# Editing a minibinder against a putative Rhizobiaceae transcriptional regulator

The target is a putative transcriptional regulator from Rhizobiaceae.

Target sequence: MASPDKPEADEWKARVLHAFAHPNRLKILLMLHQGKQSVGMLARELGVSETTVLKHLVVLRTSNIIVMRREGKAVFYEMAAPEWGAFLTLALDIPMRSDSGR

Starting binder sequence: MSKEEIAKEIYKKILILAEDLPKINPKLASLAFRIEDVLMNTDDPKEIRERFQKAWDNYEEKVKNNPEDYKNLMGHKKQFDEIMELLKELEQ

In silico complex, binder last:
Amino acid sequence: MASPDKPEADEWKARVLHAFAHPNRLKILLMLHQGKQSVGMLARELGVSETTVLKHLVVLRTSNIIVMRREGKAVFYEMAAPEWGAFLTLALDIPMRSDSGR
Amino acid sequence: MSKEEIAKEIYKKILILAEDLPKINPKLASLAFRIEDVLMNTDDPKEIRERFQKAWDNYEEKVKNNPEDYKNLMGHKKQFDEIMELLKELEQ
């Protein structure tokens, strides 16, 4: 029996939103929007371990936001589609809340 | 190998598996999503290993009556077993 409300689609949308919901993943996506990156490049820029980067890349890859690209022995990651760049731009335009006492 | 090196190797192997499984079969893409759910909910290597094994067994059962899908899943069995062994090593 197929669900007419497409519960699988709603789970997918939630998973995608969850994939964006981390400061390090947003920064990773910004770097990937600029061009392909290796794990080492990402770890260096974020100031975290490669293991931490790899954990974030699992989340982004399983949500189909990024893809792996093998070039010889080297492994790089990049945005899976330009539409993710547009979505990222919208997400980053959300105003920060003021800490000045309000 | 240090625990950090073991963990790095585990996640590298998981990324390779997550890249390859969806290309073969949409049902195998669901296994990759289950793997991600586990990693988002726990960092305990024993819990990760137990939940990965359960997910693998469930998808093996799901595809056993389709010979091409079963063959494609079993083509990744060695990599899955390597991840399981590294997780056991990390549990120490």

All structures and binding outcomes here are computed predictions, not measurements.

## Design 1: D20E

Here D20E is examined, and predicted binding to the target is essentially unaffected. Asp20, on binder helix 1, only grazes target Arg70, and the longer glutamate finds no lasting partner, so there is little to lose. The starting design remains the parent, the best design so far and the base for the next edit.

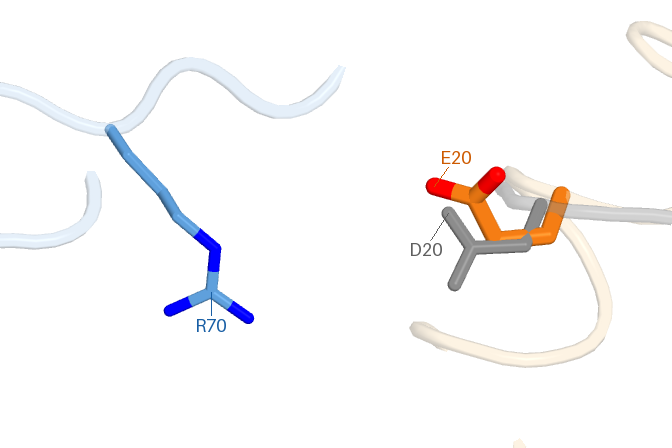
D20E beside target Arg70, with the old side chain in gray, the new one in orange and the target residue in blue. The close-ups each come from a single predicted structure, whose polar contacts are dashed; some don't hold up in repeat predictions, and the text doesn't count them.

## Design 2: A7R

A7R makes predicted binding no different. Ala7 on binder helix 1 lies at the edge of contact with target Thr51, and arginine is long enough to rest against it. The added contact brings no evident benefit, and the edit is not kept.

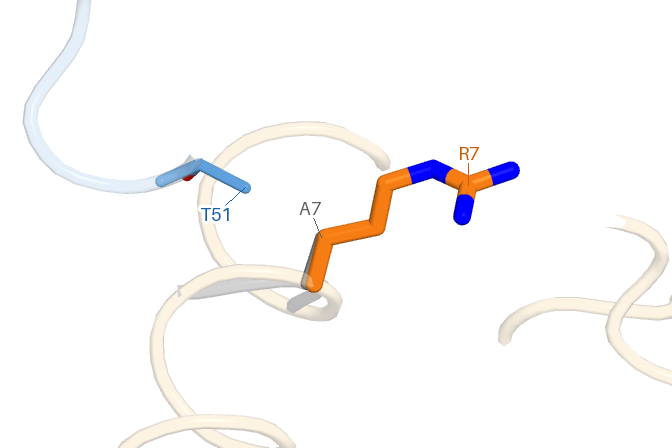
A7R with target Thr51.

## Design 3: L15V/E36K

As a variant of the parent, L15V/E36K is predicted to be a weaker binder. In the parent, Leu15 on helix 1 nestles among target Leu57, Val58, Arg61 and Tyr77. Glu36 on binder helix 2 lies against target Val59, forms a salt bridge with Arg15 and hydrogen-bonds to Thr62.

The variant cannot be placed reliably on the target. Valine may underfill the leucine's site and lysine may repel target Arg15, but this pair does not separate the two effects. The parent stays.

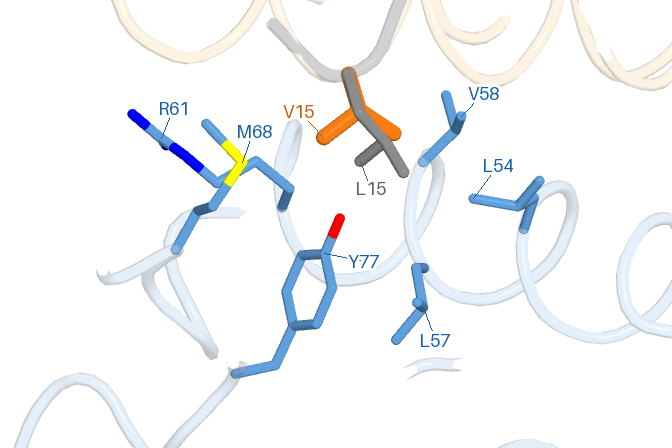
L15V among target Leu54, Leu57, Val58, Arg61, Met68 and Tyr77.

## Design 4: E4H/L15Y

Here E4H/L15Y is examined, and modelled binding is greatly diminished. Both edits are on binder helix 1, where Glu4 hydrogen-bonds to target Thr51 and Leu15 occupies a largely hydrophobic site. No dependable complex emerges for the variant. The bulky, polar-tipped tyrosine may fit that site poorly, though replacing Glu4 could also contribute. Both edits are dropped.

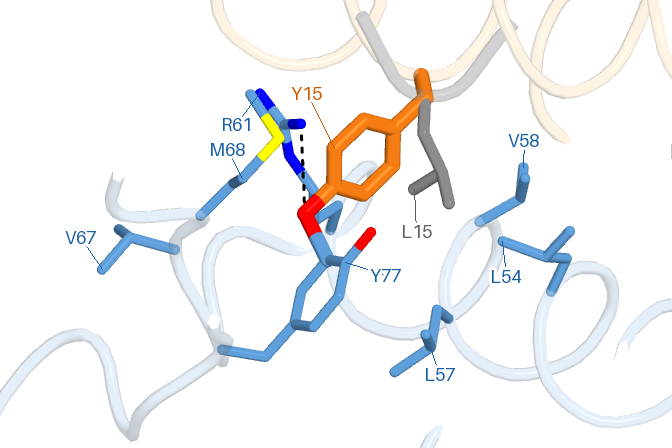
L15Y with nearby target residues, including Leu57, Val58, Arg61 and Tyr77.

## Design 5: E36Q

E36Q makes predicted binding stronger. Binder Glu36 has a salt bridge to target Arg15 and a hydrogen bond to Thr62. Gln36 instead hydrogen-bonds to target Ser63 and the backbone of Val59, while still resting on that valine.

Glutamine is about the size of glutamate, but its neutral amide can donate hydrogen bonds and is less costly to shield from water. That may suit this partly nonpolar spot better than a charge does. E36Q is carried forward.

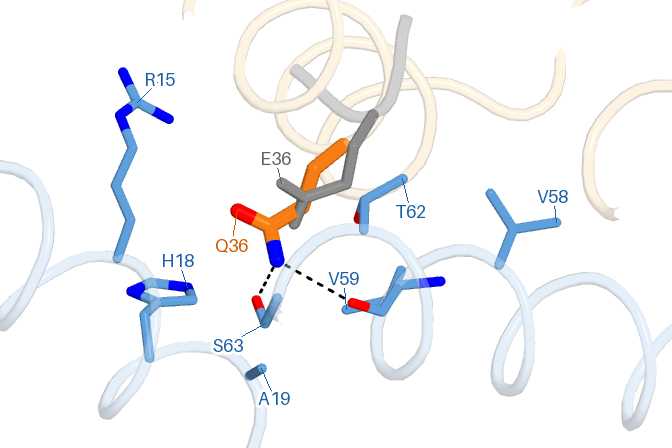
E36Q with surrounding target residues, including Arg15, Val59, Thr62 and Ser63.

## Design 6: I14A/A32Y

As a variant of the parent, I14A/A32Y is expected to bind more weakly. On binder helix 1, Ala14 still meets target Val58, but offers less hydrophobic surface than isoleucine. On helix 2, Tyr32 leans on target Thr62, which alanine scarcely reaches, and binder Leu39 gains contact with target Lys55. Thinner packing against the valine is a plausible cause, although the tyrosine may share the blame. Neither edit is kept.

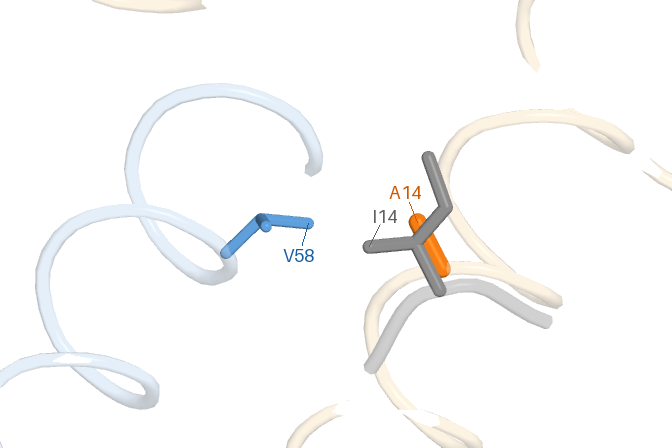
I14A next to target Val58.

## Design 7: K8D

Here K8D is examined, and predicted binding falls sharply. Lys8 on binder helix 1 lies along target Glu50 and Leu54, forming a salt bridge with the glutamate. The variant's position on the target is uncertain, but a likely explanation is that aspartate puts a negative charge beside target Glu50, turning attraction into repulsion. The parent keeps Lys8.

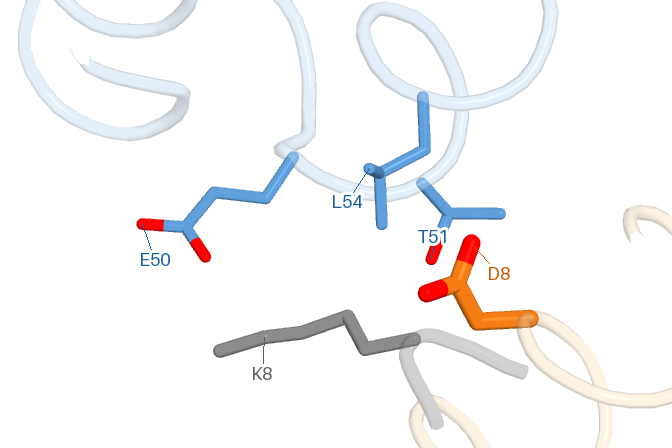
K8D with target Glu50, Thr51 and Leu54.

## Design 8: K12A

K12A makes little difference to computed binding. Lys12 on binder helix 1 rests against target Leu54. Alanine hardly reaches that leucine, and binder Lys8 loses its contact with it too. This packing by lysine chains therefore seems dispensable, but removing it gains nothing and the parent stands.

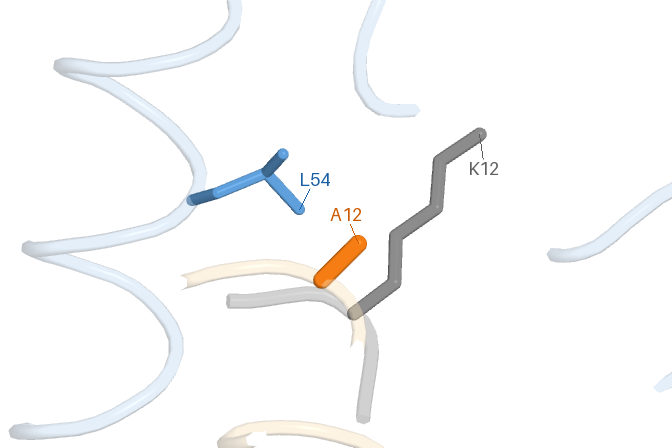
K12A beside target Leu54.

## Design 9: L15V

As a variant of the parent, L15V is predicted to be a far weaker binder. No trustworthy bound arrangement is found, and this time the edit at binder position 15 acts alone. Valine is hydrophobic like leucine, but it is shorter, branches nearer the backbone and is less favorable in a helix. The site formed by target Leu57, Val58, Arg61 and Tyr77 appears to need leucine's reach and shape. The edit is discarded.

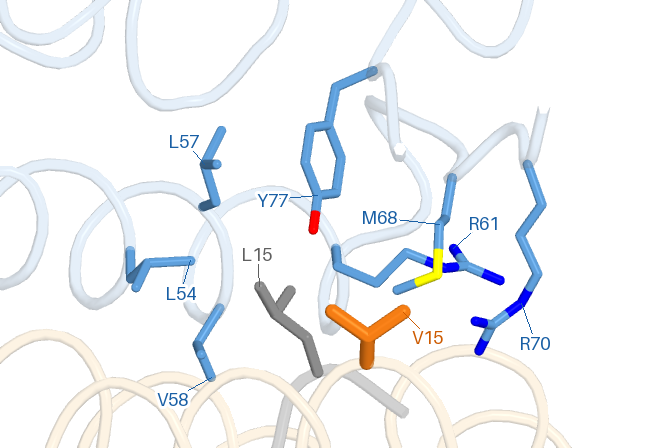
L15V laid onto the parent's pose, with target residues including Leu57, Val58, Arg61 and Tyr77.

## Design 10: I16D/E19W

Here I16D/E19W is examined, and modelled binding is diminished. On binder helix 1, Ile16 only brushes target Met68 and Arg70, whereas Asp16 forms a salt bridge with Arg70. Binder Trp19 gives up the glutamate's salt bridge to target Arg61, making a backbone hydrogen bond to that residue and lying against it, Val67 and Met68.

The new contacts do not add up to a gain. Losing the charge partner of target Arg61 may outweigh them, though neither edit is tested alone. The parent is retained.

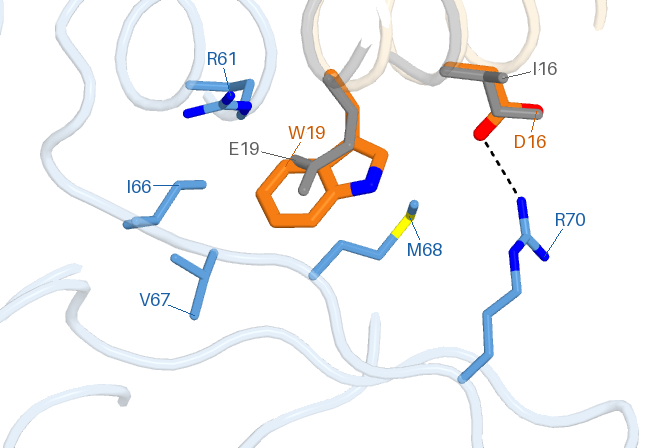
I16D and E19W with target Arg61, Ile66, Val67, Met68 and Arg70.

## Design 11: L15W/F33M

L15W/F33M makes predicted binding much weaker. The edits disturb separate patches: binder Leu15 sits in the site around target Val58, while Phe33 on binder helix 2 lies against target Trp12 and Arg15. The variant has no credible placement from which to read new contacts. Tryptophan is probably too large for the leucine's site, and methionine lacks the flat ring that suits tryptophan and arginine neighbors. Either could matter, and both are dropped.

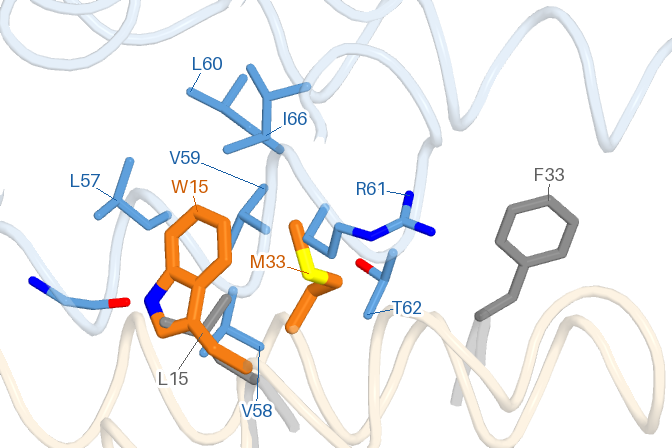
L15W and F33M laid onto the parent's pose, with target residues including Leu57, Val58, Arg61 and Thr62.

## Design 12: I16Y

As a variant of the parent, I16Y is predicted to bind about equally well. Binder Ile16 skims target Met68 and Arg70, and tyrosine settles more fully against the methionine. As with A7R, turning a marginal contact into a closer one earns no clear advantage. Ile16 stays.

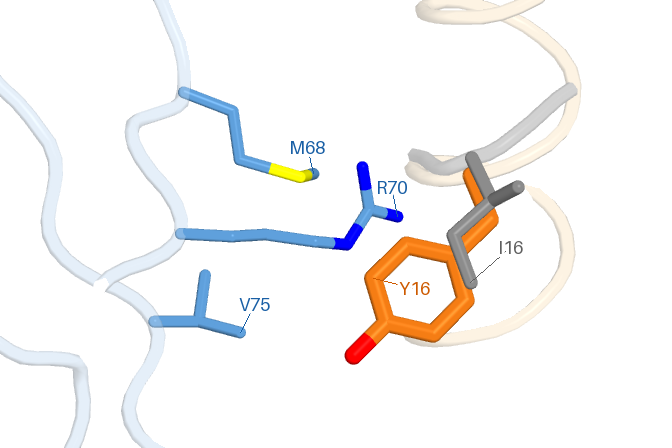
I16Y near target Met68, Arg70 and Val75.

## Design 13: A32L

Here A32L is examined, and predicted binding is enhanced. Ala32 on binder helix 2 falls almost short of target Thr62, while leucine sits against it, plausibly covering the threonine's methyl group with nonpolar surface. Tyrosine also reaches this residue in design 6, but its pairing with I14A prevents a direct comparison. A32L joins E36Q in the parent.

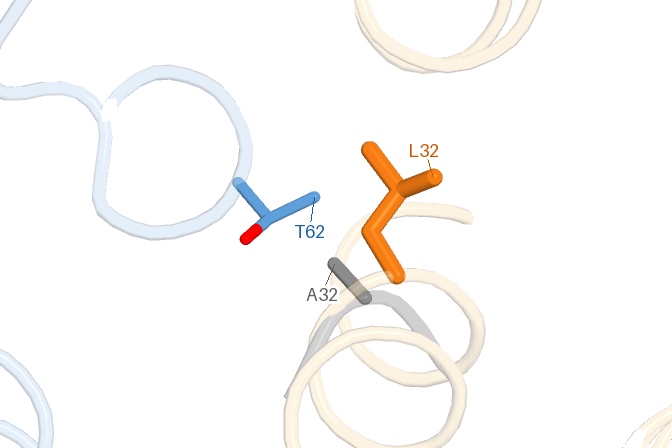
A32L beside target Thr62.

## Design 14: K8N

K8N leaves modelled binding about the same. Binder Asn8 loses the lysine's salt bridge to target Glu50, but stays against Leu54 and gains packing and a hydrogen bond with Thr51. The salt bridge thus appears replaceable. Since asparagine and aspartate are similar in size, the contrast with K8D points to negative charge as the problem there. The parent is unchanged.

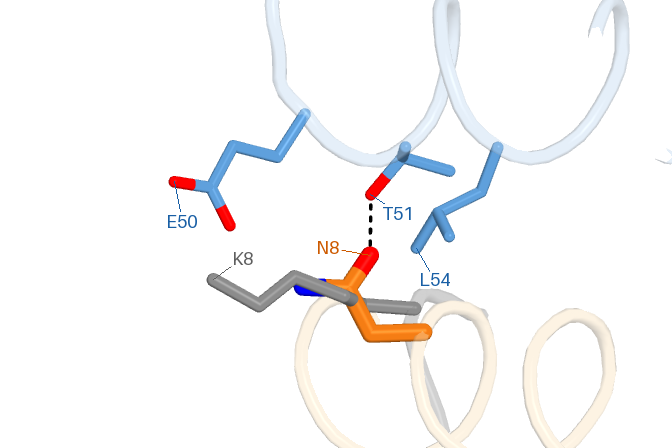
K8N with target Glu50, Thr51 and Leu54.

## Design 15: E4V/Y11R

As a variant of the parent, E4V/Y11R is expected to be a much weaker binder. Tyr11 on binder helix 1 spreads across target Thr51, Leu54, Lys55 and Val58, and binder Glu4 hydrogen-bonds to the same threonine.

How the variant would dock is unresolved. Arginine replaces a broad aromatic surface with a positive charge near target Lys55, and valine's side chain cannot hydrogen-bond. Both are plausible costs that this pair cannot distinguish. Neither edit is kept.

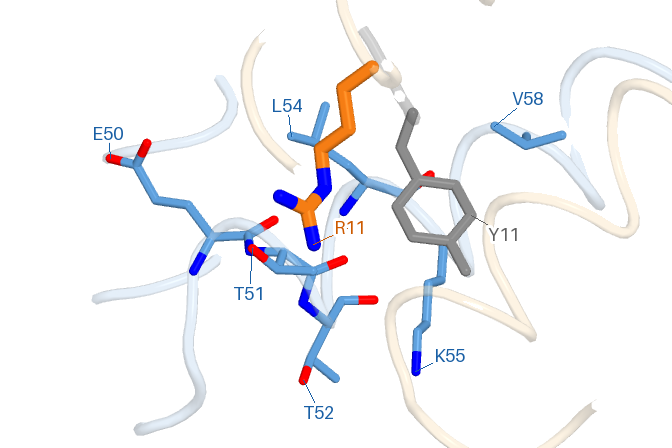
Y11R laid onto the parent's pose, with target residues including Thr51, Leu54, Lys55 and Val58.

## Design 16: E19D/A29Q

Here E19D/A29Q is examined, and computed binding is enhanced. Binder Asp19 keeps the salt bridge to target Arg61 and the contact with Met68, but loses the hydrogen bond to the methionine's backbone. On binder helix 2, where Ala29 has no stable partner, Gln29 hydrogen-bonds to target Asn64 and the backbone of Thr62. Binder Gln36 also gains a hydrogen bond to target Arg15, and binder Phe33 a backbone hydrogen bond to it.

The added polar contacts may explain the gain, although the shorter acid could also help. Both edits are carried forward.

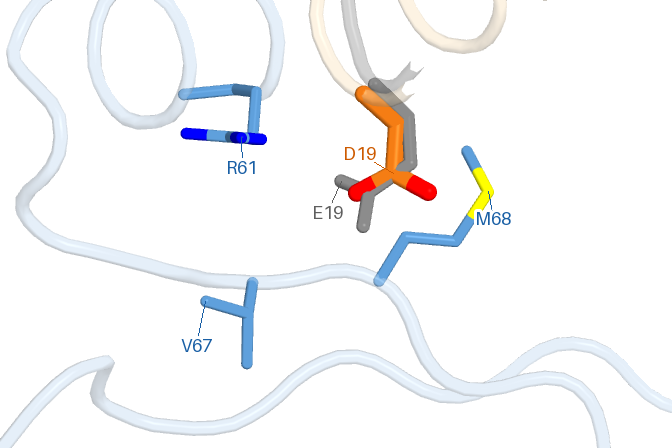
E19D with target Arg61, Val67 and Met68.

## Design 17: A18E

A18E makes predicted binding weaker. Ala18 on binder helix 1 makes only glancing contact with target Arg61 and Thr62. Glutamate presses against that threonine and hydrogen-bonds to it. Binder Phe33 now touches it too, and binder Glu4 gains a backbone hydrogen bond to target Thr51.

However, binder Gln29 and Gln36 lose their hydrogen bonds to target Asn64 and Thr62, respectively. The glutamate may be competing with an established polar network and bringing charge into a tight space. Ala18 stays.

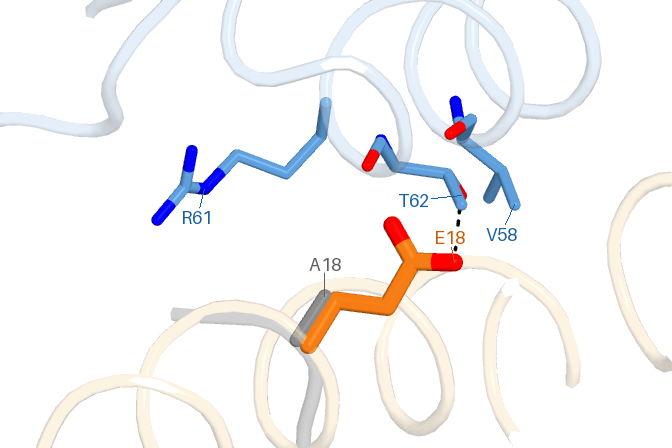
A18E among target Val58, Arg61 and Thr62.

## Design 18: M40E/M84L

As a variant of the parent, M40E/M84L is predicted to be a stronger binder. Glu40 on binder helix 2 preserves the methionine's packing against target His18 and Val59 and adds a hydrogen bond to the histidine. Position 84, on binder helix 4, has no persistent target contact before or after.

Binder Gln29 and Phe33 gain contact with target Trp12 and Glu11, respectively. Hydrogen bonds are lost from binder Gln29 to target Asn64, from Phe33 to target Arg15 and from Gln36 to the target Val59 backbone. Glu40 offers the more direct explanation, but an indirect effect of Leu84 is not excluded. Both edits are kept.

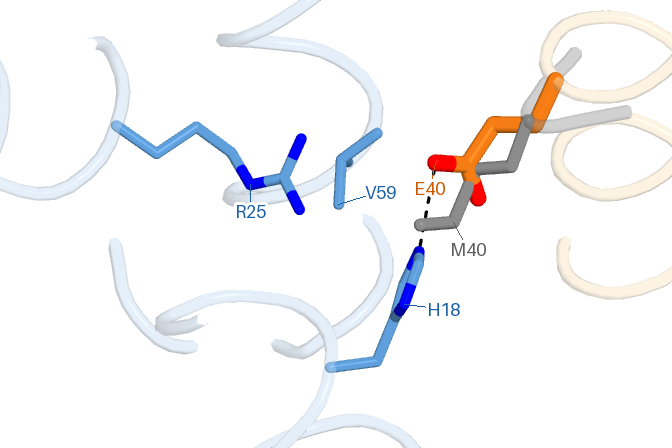
M40E with target His18, Arg25 and Val59.

## The final design

The best design overall is design 18, which carries E19D/A29Q/A32L/E36Q/M40E/M84L. It is predicted to bind far better than the starting design, and its interface is modelled with confidence.

Final binder sequence: MSKEEIAKEIYKKILILADDLPKINPKLQSLLFRIQDVLENTDDPKEIRERFQKAWDNYEEKVKNNPEDYKNLMGHKKQFDEILELLKELEQ

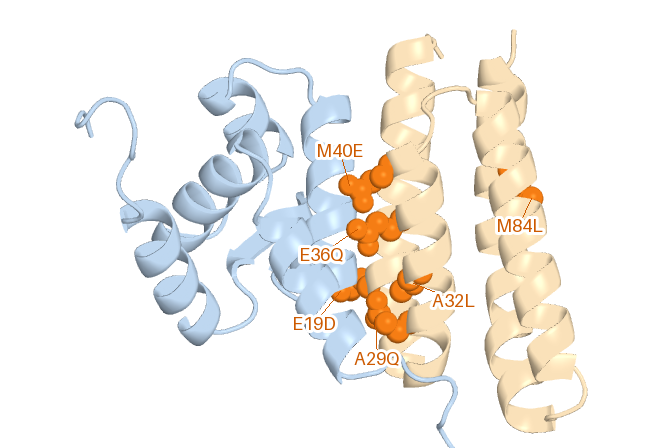
The whole final complex, with the target in pale blue, the binder in pale orange and the side chains that differ from the start as orange spheres.

## What this target wants from a binder

The predictions favor a hydrophobic core on binder helix 1, with Tyr11, Ile14 and Leu15 covering the target helix around Leu54 and Val58. The evidence is clearest for leucine at position 15: valine alone is very damaging, and both designs with an aromatic there fare badly. Support for Tyr11 and Ile14, and for binder Phe33 against target Trp12 and Arg15, rests on contacts and paired edits.

On binder helix 2, the predictions favor leucine at 32 against target Thr62 and a neutral amide at 36 beside target Val59. Glutamine at 29 and glutamate at 40 add hydrogen bonds to the target's Thr62 backbone and His18, though each arrives with a second edit.

Complementary charges surround this core in the final model. Binder Asp19 pairs with target Arg61 and Arg70, Asp20 with target Arg70, and the untested Asp37 and Asp43 with target Arg15 and Lys55. Binder position 8 accepts lysine or asparagine.

The predictions argue against resizing binder Leu15 or placing an acid at 8 or 18, and less certainly against arginine at 11 or losing the acid at 19. The edits tried singly at 7, 12, 16 and 20 change little, so an extra contact alone is no sign of better predicted binding.